Student: The target is spermidine synthase from Paenibacillus, possibly just one domain of it: MRVLYEAAAEEGRDGFVVGDVNELYGEKGNFRVLQFSDAAVQGVMDLDDPQRVVFEYPLAIVHLLTHNRPRLERVFQIGHGIGTIAGHCRGARFKTAEIDERIVRASERYFGCSGASVAIGDGRRILESEEAETYDAIVMDAFTDSGLPRHLATDRFFAMAASKLEADGMIVLNVTGKGHGDRQIGALYATLREAFSCVSAFMLPAERASEARNVLLAGRNRRIDWRTREIAGFIPFEPVPGHIITEDREE

The starting minibinder is: MASIYALRRRFRRITRRAEKRGSEKAEEFLDFFDEDYLELMQLFSQAMEYIDKNGDPEKIEKLLKRIQKLYKMFKKEAEEIEEEFEEEEREER

Modelled complex:
Amino acid sequence: MRVLYEAAAEEGRDGFVVGDVNELYGEKGNFRVLQFSDAAVQGVMDLDDPQRVVFEYPLAIVHLLTHNRPRLERVFQIGHGIGTIAGHCRGARFKTAEIDERIVRASERYFGCSGASVAIGDGRRILESEEAETYDAIVMDAFTDSGLPRHLATDRFFAMAASKLEADGMIVLNVTGKGHGDRQIGALYATLREAFSCVSAFMLPAERASEARNVLLAGRNRRIDWRTREIAGFIPFEPVPGHIITEDREE
Amino acid sequence: MASIYALRRRFRRITRRAEKRGSEKAEEFLDFFDEDYLELMQLFSQAMEYIDKNGDPEKIEKLLKRIQKLYKMFKKEAEEIEEEFEEEEREER
């Protein structure tokens, strides 16, 4: 890796690296990556084709939003990354909450993504200040090396998030987990079902049951549809429902 | 199956190119994708879960045989459309 920028870990903020690599997950090429110190890659740009969406999950998220909301106009996003989701969904106006200003600056300097629509701060607090029934969709891409922060995963959080959506609006979470038997995925699934009458789960296939992979959880008060060829290789699955995640400190 | 990650990338690459092309072989591959790819990946996921949980060997064998059948179909469809892509490249030279 040719390191371009390094942000040190600090209290409440993960460290991360921006660098160039000539291979990513078995694909040879010229890639610029933003990754956390545990080597989890959070964003990638193909330097030979900067308009390419390299990872599957931004494609799948945009498909779920646009297929279920033909007039997708306003999206609230928690977690900025390098701005790939917003950049691939240019017909909609994004307001993004990002807690680490260094991520936004890196996205602008090294990935060419404007930070103009990004508010710096905690995603829950910023969303709480939004007017009711304002957004067509909410996107959760706030994954860290420790998983989804607990305060963004509670029944109260999802009830509040639902109040900021228009009647047929939807929420989509990008998380990492093991699929069917993952306790955190099961808890998120059960907790989302407290706020939304229809919840669908999708995962990228993996070779081992114990292997972590991208999982998308979508919540809506109407049927959630998708097309197999448009969801970038994600497959639907039924999580084993777990406990409800509450503001009390249960796991 | 050699690697599910390589398989996912191959499917995504071929599907994207096939949708733009619109040829008869492209439509055949897209029909396979719509009808059988999902089944293949769900069967694979089920088999991995049974193996991980020390499941019934006879059930695992049946799943693997169905997976093998679908994988053979994938290889055939993928090879046919990829050959069409290669011929297209030769004509552009």

Where do they meet?

Tutor: Two binder helices lie across a largely loop-built surface. On the target, it includes the stretch from Met203 to Glu211, another from Arg227 to Pro236, and Glu56 and His180. All the structures and binding effects discussed here come from computation, not measurement.

Student: The first candidate is D34R. The binder's Asp34, on helix 2, rests against the target's Arg229 and forms a salt bridge with it. I claim the variant and the starting design bind about equally. True or false?

Tutor: False; the variant is predicted to bind worse, and it has no reliable placement on the target. A long, positive side chain facing Arg229 may bring both crowding and repulsion. We keep Asp34.

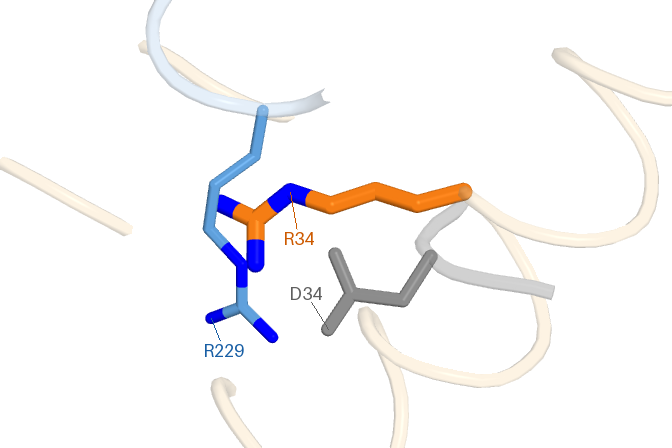
D34R laid onto the earlier pose near Arg229, with the old side chain gray, the new one orange and target residues blue. Throughout, dashed lines are the polar contacts of just the one model drawn; the text counts only contacts that most of the models share.

Student: Further along helix 2, Asp52 touches the target's Ala209. Could D52N weaken the interaction?

Tutor: Yes, it is predicted to, and the binding arrangement becomes uncertain. Asparagine keeps roughly the same shape but lacks the charge, so the charge may matter, though a contact with alanine doesn't explain why. Asp52 stays.

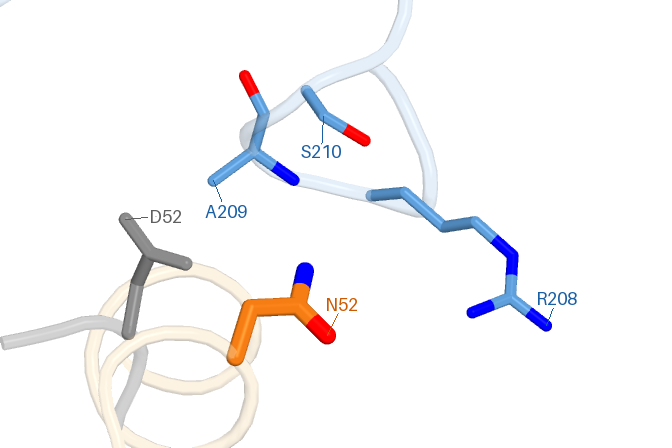
D52N beside the target's Arg208, Ala209 and Ser210.

Student: Phe33, also on helix 2, leans on the target's Thr228 and Arg229. Does F33N do anything to binding at all?

Tutor: Yes, it weakens predicted binding, leaving no dependable bound structure. A small polar amide probably cannot replace the ring's broad nonpolar surface, either against the target or within the binder. Phe33 is retained.

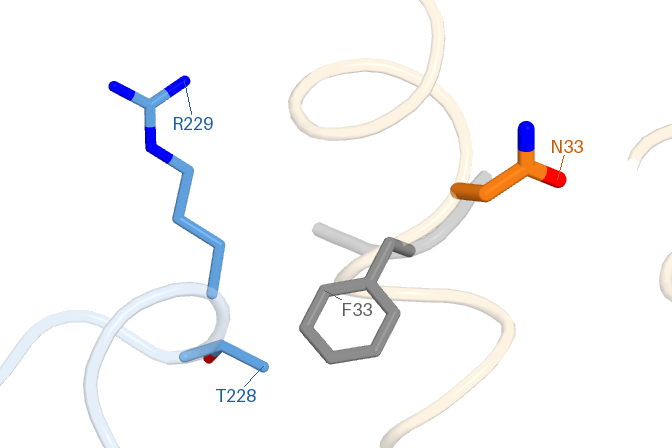
F33N with the target's Thr228 and Arg229.

Student: Ser45 on helix 2 only grazes the target's His180, Met203 and Ile235. If we introduce S45V, should we expect the binder to improve?

Tutor: Yes, a large improvement is expected. Val45 nestles against Met203, Pro205 and Ile235. These form a nonpolar patch, which valine's branched hydrocarbon presumably fills better than serine's small, polar side chain. This becomes the best design so far, and we build on it.

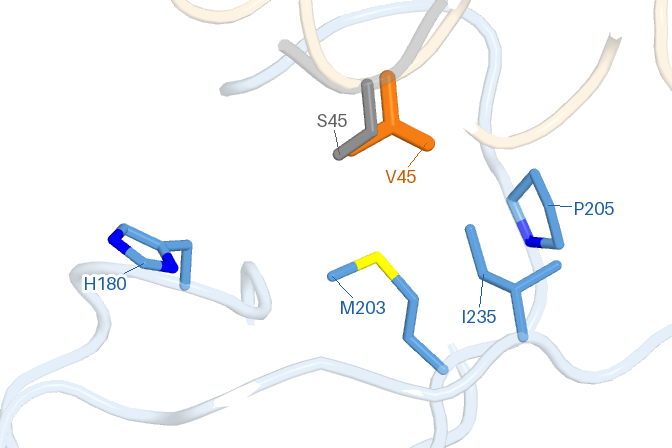
S45V among the target's His180, Met203, Pro205 and Ile235.

Student: Glu27, on helix 2, just brushes the target's Arg229. Is E27R an upgrade or a downgrade?

Tutor: Neither; the predictions make it a sideways move. Arg27 makes no lasting contact with the target, while the binder's Asp34 regains its salt bridge to Arg229. Position 27 seems peripheral enough to tolerate a charge reversal. The mutation isn't kept.

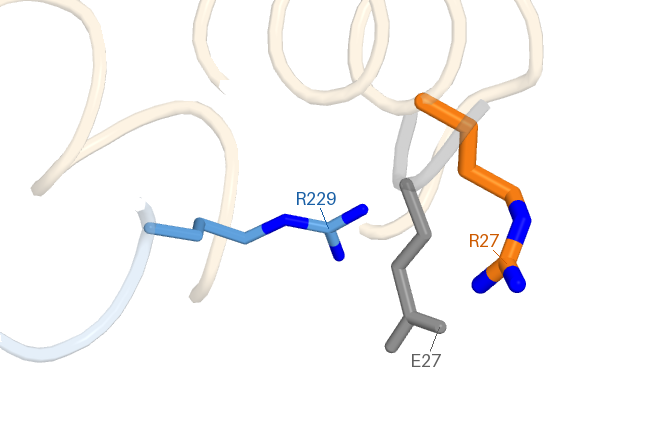
E27R near the target's Arg229.

Student: On helix 1, Ile4 lies against the target's Pro205, Ala206 and Glu207. Claim: the I4V variant and the best design so far bind about equally. True or false?

Tutor: True, about equally, as modelled. Val4 covers the same residues, with a backbone hydrogen bond to Glu207. Isoleucine's extra carbon apparently adds little, but with nothing gained we keep Ile4.

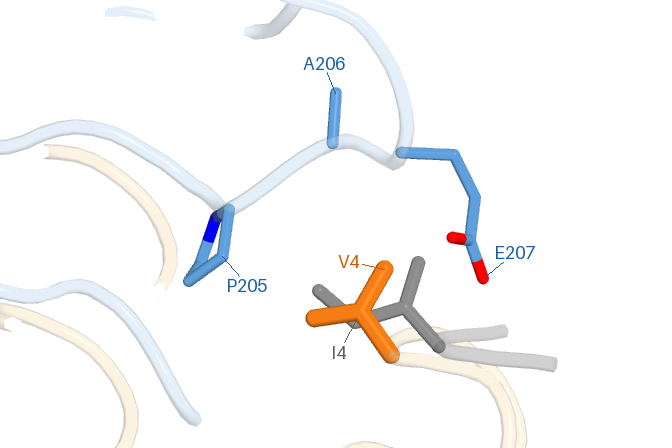
I4V against the target's Pro205, Ala206 and Glu207.

Student: Arg8 on helix 1 forms a salt bridge with the target's Glu56, touches Leu204 and hydrogen-bonds to the backbone of Pro205. Could R8F weaken the interaction?

Tutor: Yes, the predictions say it likely does. Phe8 contacts Glu56, Leu204, Pro205 and Gly233, but its ring can form neither the salt bridge nor the hydrogen bond. The binder's Tyr5 and Arg12 also lose hydrogen bonds, although Phe33 and Asp34 gain contacts with Arg229. Nonpolar bulk seems a poor substitute for arginine's polar anchoring here, so Arg8 stays.

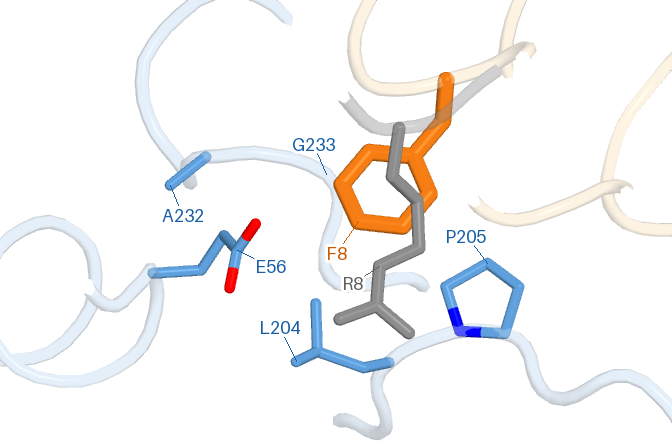
R8F with the target's Glu56, Leu204, Pro205, Ala232 and Gly233.

Student: Ser3, in the loop before helix 1, has only slight contact with the target's Glu207. Does S3V do anything to binding?

Tutor: Not really; it is predicted to be neutral. Val3 hydrogen-bonds to Glu207 through its backbone, which needs no particular side chain, and the binder's Tyr5 slips away from Glu207. Valine seems to find no nonpolar patch to fill here. We leave Ser3.

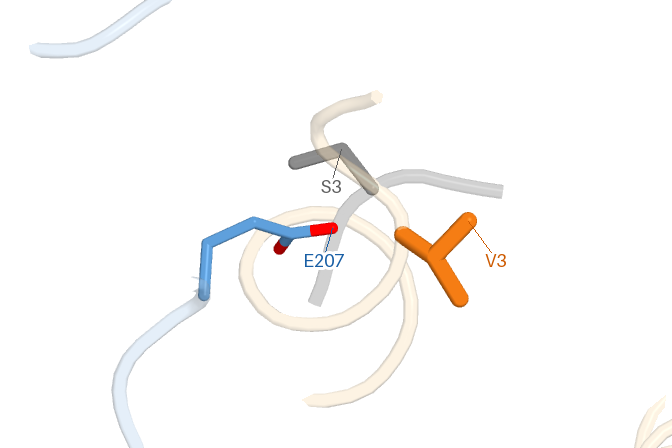
S3V next to the target's Glu207.

Student: Arg16 on helix 1 sits close to the target's Arg52, positive beside positive. If we introduce R16N, should we expect improvement?

Tutor: No, expect no meaningful change. Asn16 has no persistent target contact, and the binder's Glu27 picks up a salt bridge with Arg229. Any repulsion from Arg52 was probably mild, perhaps screened by water. The mutation is set aside.

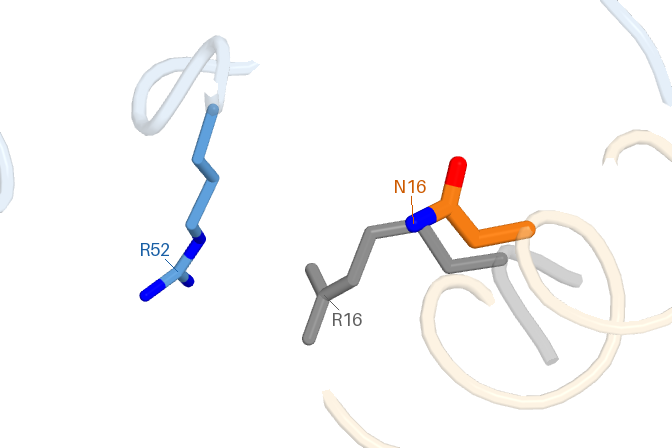
R16N near the target's Arg52.

Student: In the best design so far, Asp34 rests on the target's Thr228 and Arg229. Is D34L an upgrade or a downgrade?

Tutor: A predicted downgrade. Leu34 touches Arg229 but not Thr228. Elsewhere, the binder's Phe11 reaches Gly233 and Glu27 pairs with Arg229, while Val45 loses Ile235. Leucine may be too bulky to sit comfortably here, as arginine may have been. Asp34 remains.

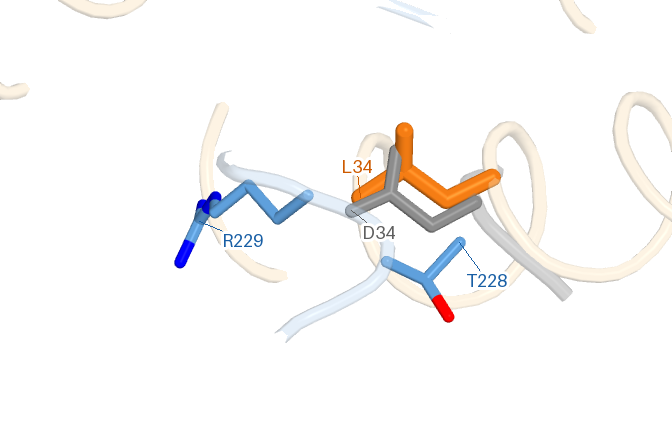
D34L with the target's Thr228 and Arg229.

Student: Back to Ile4, against the target's Pro205, Ala206 and Glu207. I claim the I4F variant binds about as well as the best design so far. True or false?

Tutor: False; its computed binding is worse. Phe4 keeps those neighbours, but on helix 2, Asp31 loses a salt bridge to Arg229, Phe44 loses Glu207 and Val45 loses Ile235. Phe33 and Asp34 do gain contacts with Arg229. Since valine is tolerated, I infer that the large ring shifts how the binder sits. We keep Ile4.

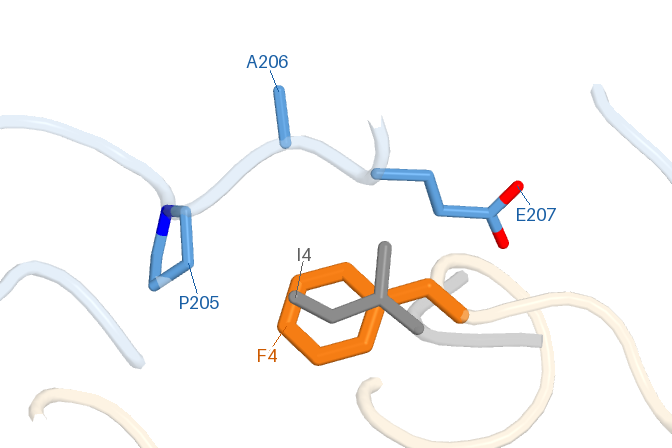
I4F against the target's Pro205, Ala206 and Glu207.

Student: Asp34 still lies against the target's Thr228 and Arg229. Could D34A weaken the interaction?

Tutor: Unlikely; it is predicted to strengthen it greatly. Ala34 touches both residues, and on helix 1, Phe11 meets Gly233 and Thr15 meets Arg229. The binder's Arg16 moves away from Arg52, though Glu19 nears the like-charged Glu230 and Val45 loses Ile235. With arginine and leucine both worse than aspartate, small size is the likely advantage: a methyl group may let the helices settle closer. Alanine also favors helix formation. The best design so far now carries S45V and D34A.

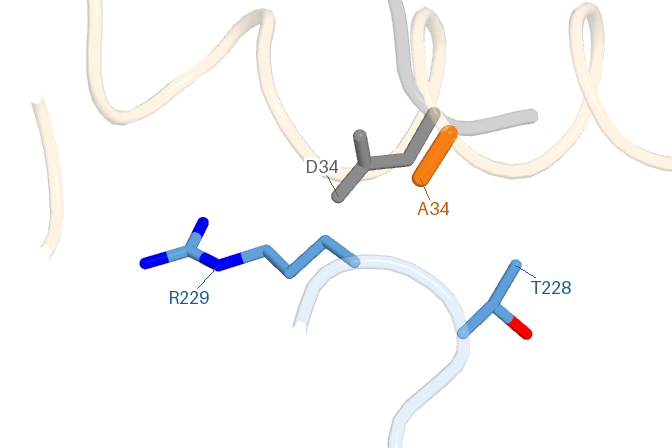
D34A beside the target's Thr228 and Arg229.

Student: In that design, Arg12 on helix 1 forms a salt bridge with the target's Glu56, touches Leu59, hydrogen-bonds to the backbone of Val54 and lies near the positive Arg52. Does R12N do anything to binding?

Tutor: Not really; the modelled effect is neutral. Asn12 instead touches Ala232 and hydrogen-bonds to its backbone, while the binder's Arg16 finds the backbone of Val53. These new bonds, and perhaps relief from Arg52, may offset the losses. Arg12 stays, but appears replaceable.

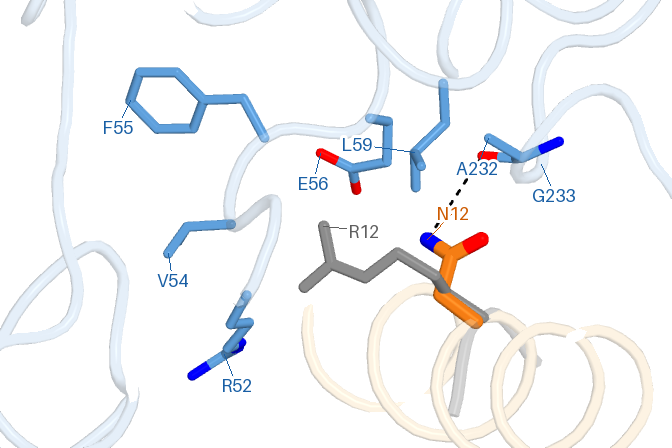
R12N with the target's Arg52, Val54, Glu56, Leu59 and Ala232.

Student: Arg16 now rests against the target's Leu59. If we introduce R16Y, should we expect improvement?

Tutor: No, expect no meaningful change. Tyr16 merely skims Arg52. The binder's Glu35 gains contact with Thr228, and Glu19 moves away from Glu230. As asparagine was also neutral, position 16 probably contributes little. We keep Arg16.

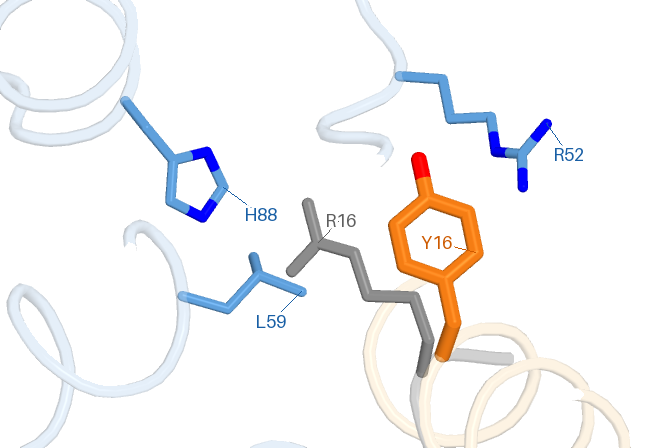
R16Y near the target's Arg52, Leu59 and His88.

Student: Tyr37 on helix 2 lies over the target's Gly233 and hydrogen-bonds to its backbone. Is Y37D an upgrade or a downgrade?

Tutor: A large predicted downgrade, with no trustworthy bound arrangement. Glycine leaves its backbone exposed for a ring to cover. Aspartate is probably too short to do that, and would put a charge near the nonpolar Pro205 and Ile235. This mutation cannot separate the ring's contribution from the hydroxyl's. Tyr37 stays.

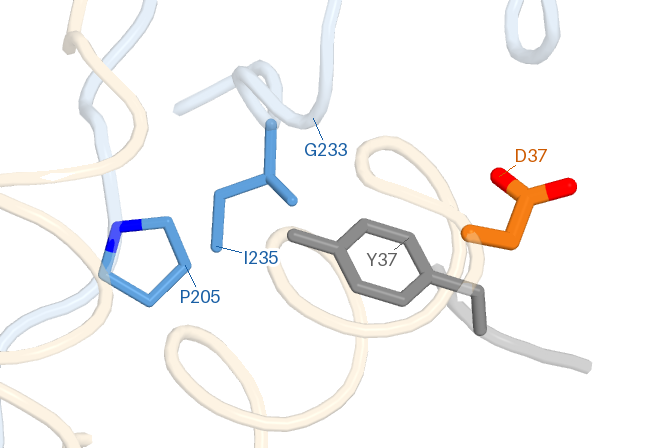
Y37D laid onto the earlier pose, with the target's Pro205, Gly233 and Ile235.

Student: Which design comes out best overall?

Tutor: The one combining S45V and D34A, predicted to bind far better than the start, with a confidently modelled interface. Its sequence is: MASIYALRRRFRRITRRAEKRGSEKAEEFLDFFAEDYLELMQLFVQAMEYIDKNGDPEKIEKLLKRIQKLYKMFKKEAEEIEEEFEEEEREER

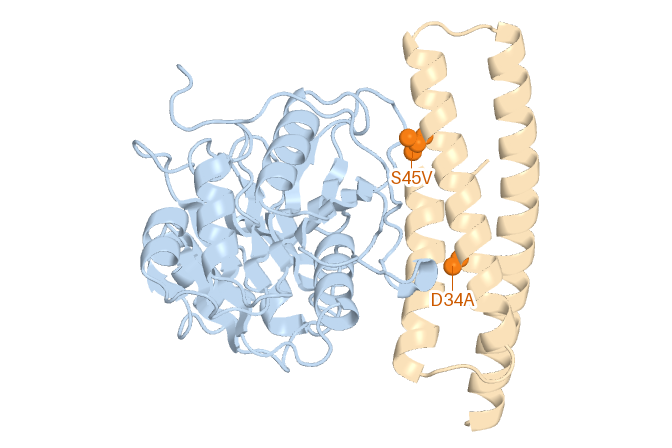
The final complex, with the target pale blue, the binder pale orange and the side chains that differ from the start as orange spheres.

Student: So what does this target want from a binder?

Tutor: The predictions favor a compact nonpolar side chain at binder position 45, against the target's Met203 and Pro205, and a very small one at 34, against Thr228 and Arg229. They favor keeping Tyr37 over Gly233, Arg8 paired with Glu56 and the Pro205 backbone, and isoleucine or valine at 4. Phe33 and Asp52 also look worth keeping, though their roles are less clear. Positions 3, 12, 16 and 27 tolerate the substitutions tried.

They argue against bulk at 4 or 34, trading arginine for a nonpolar ring at 8, removing the charge at 52, and replacing the rings at 33 and 37 with short polar or charged groups.